Review of a minibinder against a Tox-URI2 domain protein

The starting design was an 83-residue helical minibinder against a Tox-URI2 domain-containing protein from Bacillales.

Target sequence: MVIVRRVKKVQHGYEISEKSTGDVVKTGISGQKLNKNGTSPRANSQVNRWNKKDGKDKYEAKVVKPNIPNRQKALTWESQNAQRLWDKGNSMSKHQRPRPWE

Starting binder: QSIRSELAELRAEVKKLHEKGDFKAVVELLKKYKDRDSFMDNFYNIVKAALKEAKNLPASVRADLEKLIKLQEERAAAEKAKQ

Predicted complex (target, then binder):
């Protein structure tokens, strides 16, 4: 078995919400650099695809944790944040994994 | 009916009224739930979203939304003090 060294790569955590209700539909992480304005290229791309598919400016993204030191910590944060959002009653209707409440 | 199901119904109605541009109706709907403690964080988020989207509404509608925000913040602080 080959042990792969963990590569340190700064991550960020984001949330995608419905604009009209503030309902969080997804949380996620990305190793892409944040845009100059502090937004996530990954989350923006997802919002753009969903808004185009629905034909409406329905979704928005927000970076909620900009400096997660590495991917292992980002995965832990993502699972914890998904549970937190679920416990608060958000729909998480477009969130695929992790779903710790199941 | 579960809390999650009730929240889903409330969000659906808010979305319907928002699409009509009827933010006065959104305020009246949200007022019905102002005392629903089990909705706390979600209610607050719905009211904040309505306030953010209500930029072009009469000042009275904006003021009512701001009152709901203040009420919810006071209730959350009081609830934490009991713990």
């Amino acid at each position: 078995m080959v042990i792969v060294r963990r590569v340190k790569k700064v991550q960020h955590g984001y949330e995608i919400s419905e604009k009209s209700t503030g309902d969080v539909v997804k949380t996620g992480i990305s190793g892409q650099k944040l845009n100059k304005n502090g937004t996530s290229p990954r989350a923006n791309s997802q919002v753009n695809r969903w808004n185009k598919k629905d034909g409406k400016d329905k979704y928005e993204a927000k970076v909620v944790k900009p400096n997660i030191p590495n991917r292992q910590k980002a995965l832990t944060w993502e699972s914890q944040n998904a549970q937190r959002l679920w416990d608060k009653g958000n729909s998480m209707s477009k969130h695929q994994r992790p779903r710790p409440w199941e | 009916q579960s809390i999650r199901s009730e929240l889903a119904e409330l969000r659906a109605e808010v979305k319907k009224l928002h699409e009509k541009g009827d933010f006065k109706a959104v305020v009246e709907l949200l007022k019905k739930y102002k005392d629903r403690d089990s909705f706390m964080d979600n209610f607050y988020n719905i009211v904040k979203a309505a306030l953010k989207e209500a930029k072009n509404l009469p000042a009275s509608v904006r003021a009512d939304l701001e009152k709901l925000i203040k009420l919810q913040e006071e209730r959350a602080a009081a609830e934490k003090a009991k713990q």

The binder lay with helices 1 and 3 against two target loops, around T21 and G89. On helix 1, R4 reached target W86 and N90, R11 spanned both loops, and K15 and E19 paired with target E18 and K56. On helix 3, D41 and N42 met target K88, and K52 paired with target E60.

Every structure and outcome here reflects a computed prediction, not a laboratory measurement. Each variant was built on the incumbent, the best design up to that point, and compared with it. Swaps always name binder residues.

Variant 1. The complex carrying R11Y and A49E was predicted to bind far less tightly than the incumbent, and the swaps were dropped. R11 had lain against target T21, formed a salt bridge with D23 and hydrogen-bonded to the G89 backbone, while A49 had rested on T21. No reliable pose emerged. Tyrosine lacks arginine's charge and glutamate needs more room than alanine, so either could have been responsible.

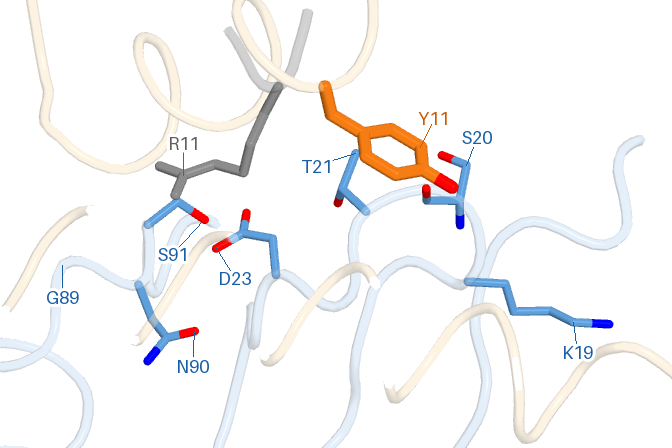
R11Y overlaid on the earlier pose near target T21, D23 and G89, with the old side chain gray, the new one orange and target residues blue. In every panel, a dashed line is a polar contact in that particular model; some don't hold up in repeat predictions, and the text doesn't count them.

Variant 2. Introducing V47I, in helix 3, improved predicted binding, and it became the incumbent. Neither side chain kept contact with the target, but neighboring I46 now settled against target T21. The extra methylene may have adjusted how the helix sat.

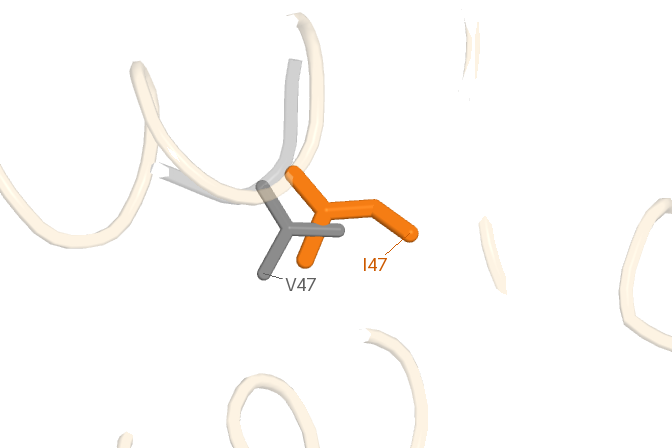
V47I, with no target residue close enough to be drawn.

Variant 3. Together, H18N and V26I lowered predicted affinity and were not kept. H18, on helix 1, had leaned on target S20, which the smaller asparagine only grazed, and binder V14 lost its contact with target T21. Position 26, in helix 2, stayed clear of the target. Losing the histidine ring was a plausible cause, though it was not tested alone.

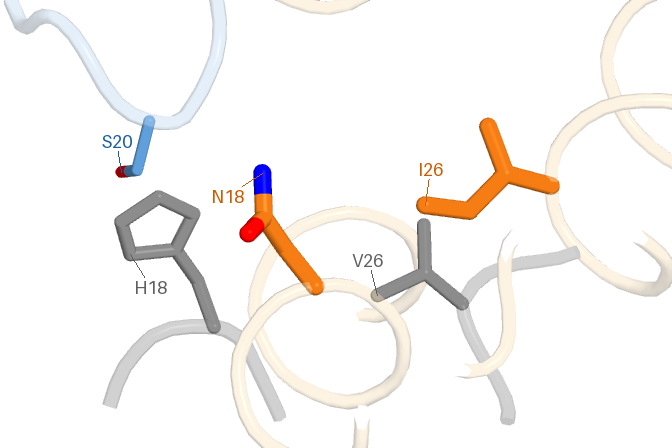
H18N and V26I, with target S20.

Variant 4. The E19D and E53F form was predicted to grip the target far less tightly, so the incumbent stood. E19 had formed a salt bridge with target K56, whereas E53, on helix 3, had no lasting contact in the incumbent. The variant could not be placed with confidence. Aspartate's shorter reach or a bulky phenylalanine beside a polar loop might explain it.

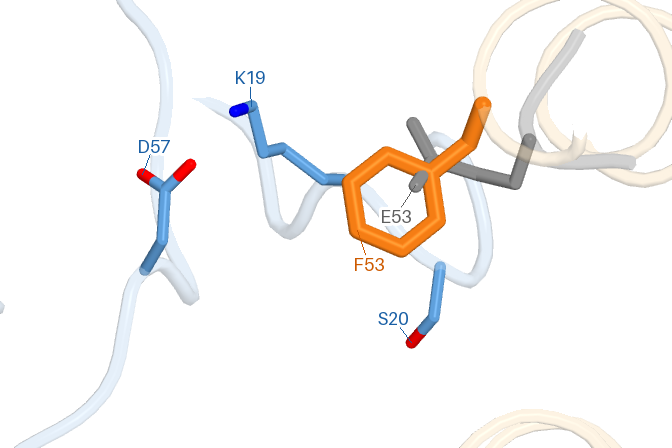
E53F near target K19, S20 and D57.

Variant 5. The R4K complex was predicted to be far weaker and was set aside. R4, early in helix 1, had rested against target W86 and hydrogen-bonded to the backbones of W86 and N90. Lysine preserved the charge but gave no dependable pose, suggesting that arginine's flat, branched guanidinium group mattered for reaching both backbone sites.

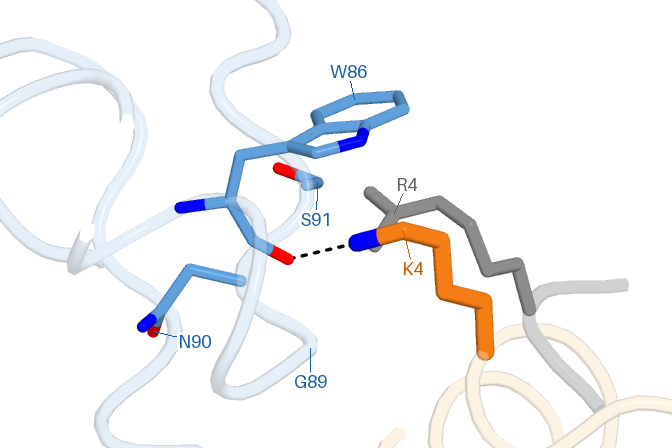
R4K near target W86, G89 and N90.

Variant 6. Introducing F39Y brought a decline in predicted binding, and phenylalanine stayed. This position lay in a binder loop, and neither ring engaged the target, so the contacts did not explain the result.

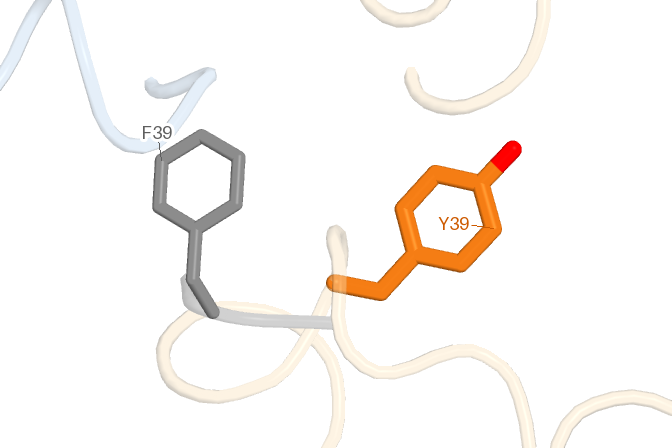
F39Y, with the old binder overlaid on the new pose and no target residue close enough to be drawn.

Variant 7. K15T raised predicted affinity and was carried forward. The helix 1 lysine had touched target T21 and E18, forming a salt bridge with the latter. Threonine instead hydrogen-bonded to target S20. A short hydroxyl side chain apparently suited this loop well enough to offset other changes: binder N45 slipped off target G22, and binder E53 came near the similarly charged target E60.

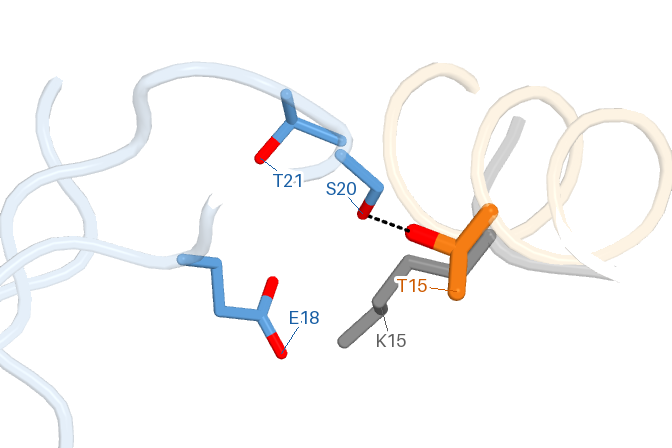
K15T beside target E18, S20 and T21.

Variant 8. The E19S form had a weaker predicted grip and was discarded. Serine, short and neutral, lost the salt bridge with target K56 and found no other partner. Binder E53 no longer sat near target E60, but any relief from that repulsion seemed too little to compensate.

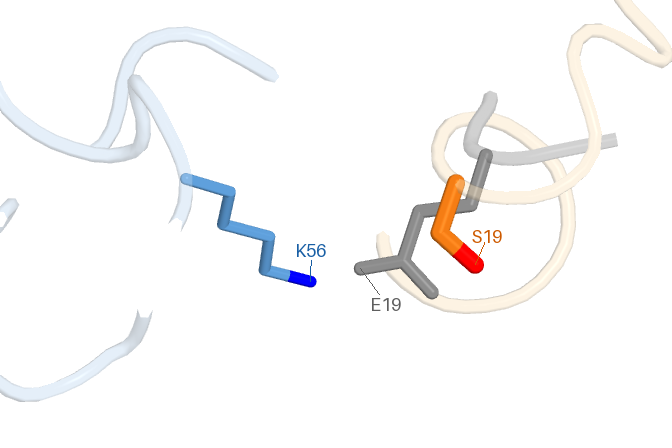
E19S with target K56.

Variant 9. The complex with T15E and I46L was predicted to bind far less tightly, and neither swap was kept. Glutamate gave up the hydrogen bond to target S20 and put a negative charge near target E18. On helix 3, leucine retained isoleucine's contact and backbone hydrogen bond with target T21, and binder E53 again moved away from target E60. Repulsion at position 15 was the likelier cause, though it was not isolated.

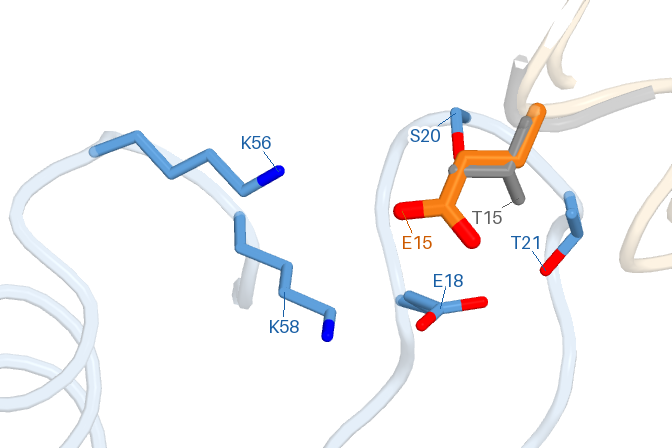
T15E near target E18, S20, K56 and K58.

Variant 10. Introducing K52Y caused a large fall in predicted binding, leaving the incumbent in place. The helix 3 lysine had formed a salt bridge with target E60, while tyrosine held no target contact. The cost may have come from the lost pairing, from a large ring with no partner, or from both.

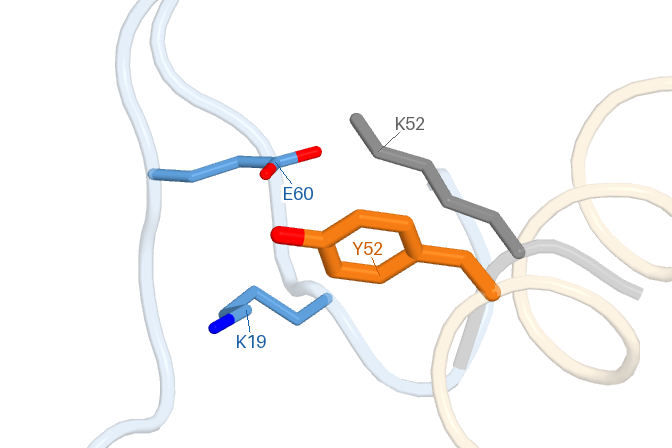
K52Y near target K19 and E60.

Variant 11. L7N with I46N sharply reduced predicted affinity, and both were dropped. L7, on helix 1, had covered target G89, and I46 had sat against target T21. No credible pose remained. Polar amides in place of these hydrophobic side chains could have weakened the interface or the binder's own fold.

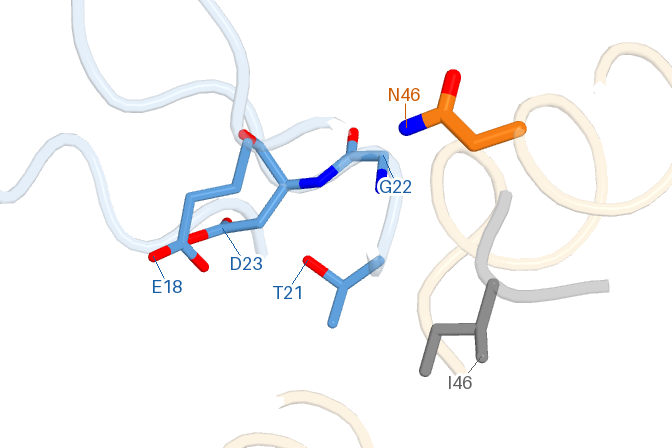
I46N overlaid on the earlier pose near target T21, G22 and D23.

Variant 12. The N45K and E53N form was predicted to grip more tightly and became the incumbent. N45, on helix 3, had only brushed target T21, G22 and N90. The longer lysine lay against G22 and hydrogen-bonded to its backbone and to N90, linking the loops. Asparagine at 53 gave up a contact with target K19 but removed the negative charge near target E60. Elsewhere, binder E19 nestled against target K56, and binder L7 left target G89. Either swap could have helped.

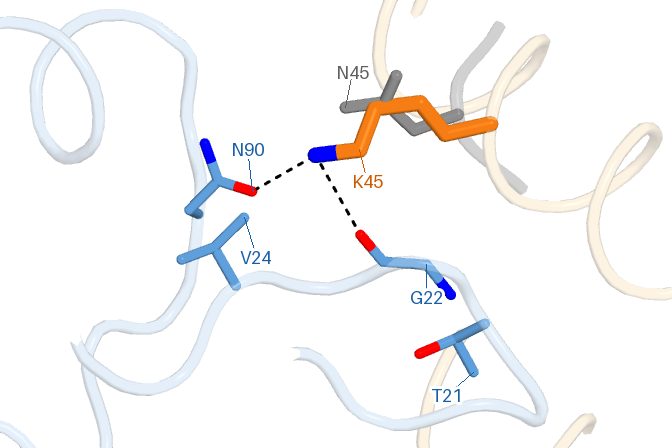
N45K among target T21, G22, V24 and N90.

Variant 13. The complex bearing R11Q and K52R was predicted to be far weaker and was not pursued. Its pose was too uncertain to read. Arginine at 52 could in principle still pair with target E60, but neutral glutamine at 11 could not reproduce the salt bridge to target D23. That made R11Q the stronger suspect, although R11 was never changed alone.

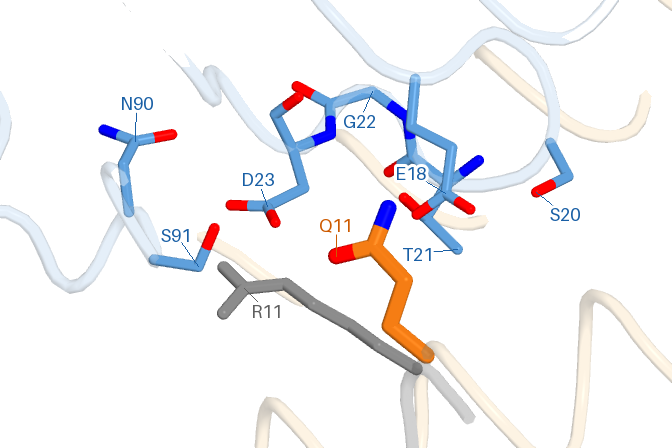
R11Q overlaid on the earlier pose near target T21, D23 and N90.

Variant 14. Introducing D41E and K52D improved predicted binding, and both were carried forward. D41 had by now been only skimming target K88, whereas the longer glutamate lay against it and formed a salt bridge. Binder H18 gained a hydrogen bond to the backbone of target S20, and binder A49 gained contact with S20. Aspartate at 52 lost the salt bridge with target E60, so that pairing was dispensable here and may not have been the whole explanation for K52Y. The individual swaps' shares remained unknown.

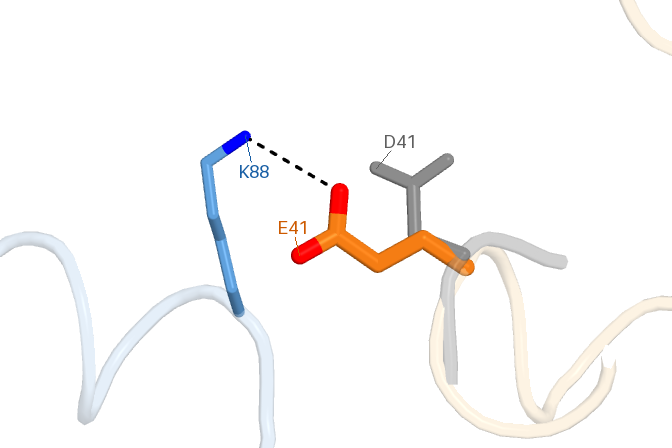
D41E with target K88.

Variant 15. N42S with K45R reduced predicted affinity, and the incumbent stayed. Serine preserved asparagine's hydrogen bond to the backbone of target K88. Arginine still touched target G22 but lost lysine's hydrogen bonds to G22 and N90, pairing instead with target E15 while approaching the positive target R84. Binder E41 gained a salt bridge with R84 and binder L7 returned to target G89, but binder T15, H18 and E19 each loosened their hold on the target. The new salt bridges apparently did not repay these losses.

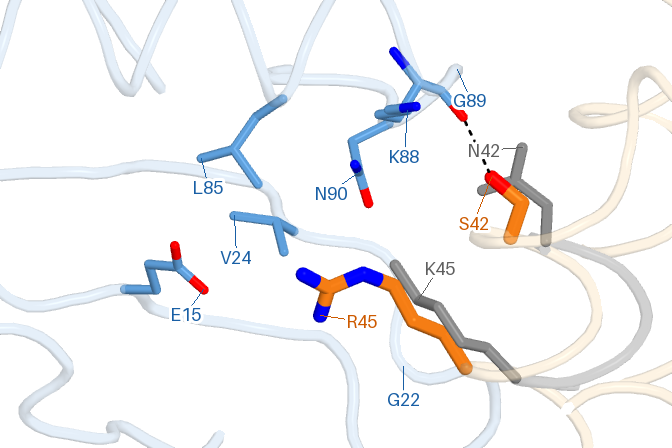
K45R and N42S near target E15, G22, K88 and N90.

Variant 16. The E19K and A49R form had a far weaker predicted grip and was abandoned. E19 had paired with target K56, and A49 had fitted against target S20 and T21. No trustworthy pose was found. Lysine would presumably repel K56, and arginine could crowd the loop, but the effects were not separated.

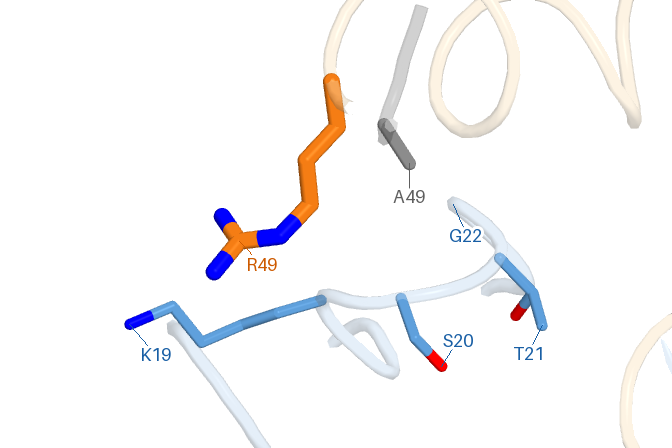
A49R near target K19, S20, T21 and G22.

Variant 17. The R4Y complex was predicted to bind far less tightly, so arginine was retained. R4's contact with target W86 and its hydrogen bonds to the W86 and N90 backbones gave way to an uncertain pose. Taken with R4K, this suggested that neither a flat ring nor a positive charge alone could replace the guanidinium group.

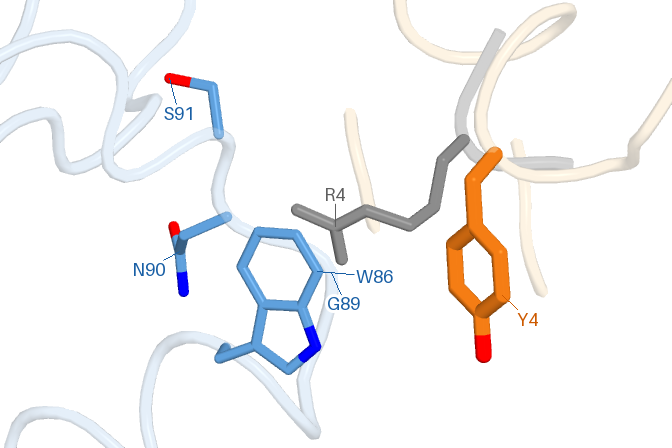
R4Y overlaid on the earlier pose near target W86, G89 and N90.

Variant 18. Introducing A49P and N53R produced a steep decline in predicted binding, and neither was adopted. A49 had sat against target S20 and T21, and N53 had come to hydrogen-bond to the backbone of target K19. The variant had no convincing pose. Proline could have distorted helix 3, and arginine may have fitted poorly beside the positive K19.

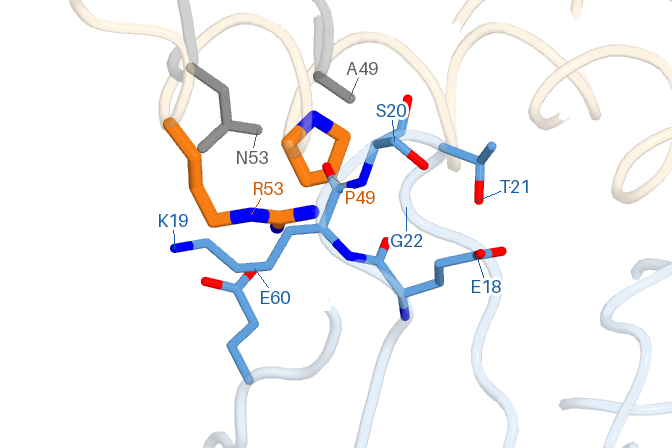
A49P and N53R overlaid on the earlier pose near target K19, S20, T21 and E60.

The best design overall was variant 14, which combined K15T, D41E, N45K, V47I, K52D and E53N. Its interface was modelled with confidence, and its predicted binding was far better than the starting design's.

Final binder: QSIRSELAELRAEVTKLHEKGDFKAVVELLKKYKDRDSFMENFYKIIKAALDNAKNLPASVRADLEKLIKLQEERAAAEKAKQ

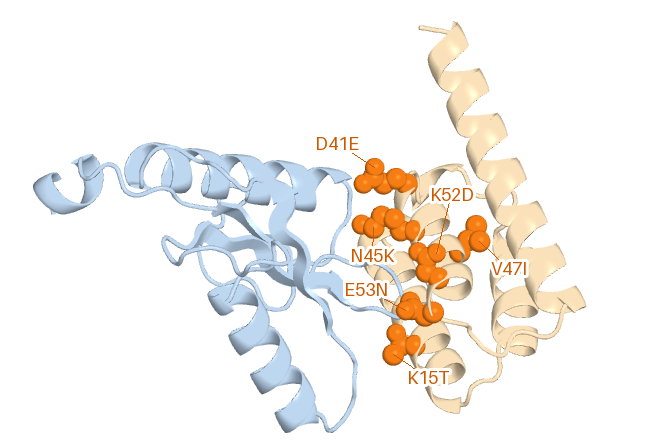
The final complex, with the target pale blue, the binder pale orange and side chains that differ from the start as orange spheres.

The predictions favored a binder that held both target loops, with many hydrogen bonds to their backbone. They called for arginine at binder position 4, against target W86 and N90, and supported arginine at 11 and lysine at 45 to span the loops. Around target S20 and T21, they favored threonine at 15, histidine at 18, hydrophobic V14 and I46, and a small alanine at 49. Glutamates at 19 and 41 suited target K56 and K88, while asparagines at 42 and 53 reached the backbones of target K88 and K19. Isoleucine at 47 helped without a direct contact.

The predictions argued against replacing R4, removing the acid at 19, or placing tyrosine at 39 or 52. With less certainty, because the swaps came in pairs, they also disfavored losing R11, an acid at 15, arginine at 45, polar residues at 7 and 46, and bulk or proline at 49.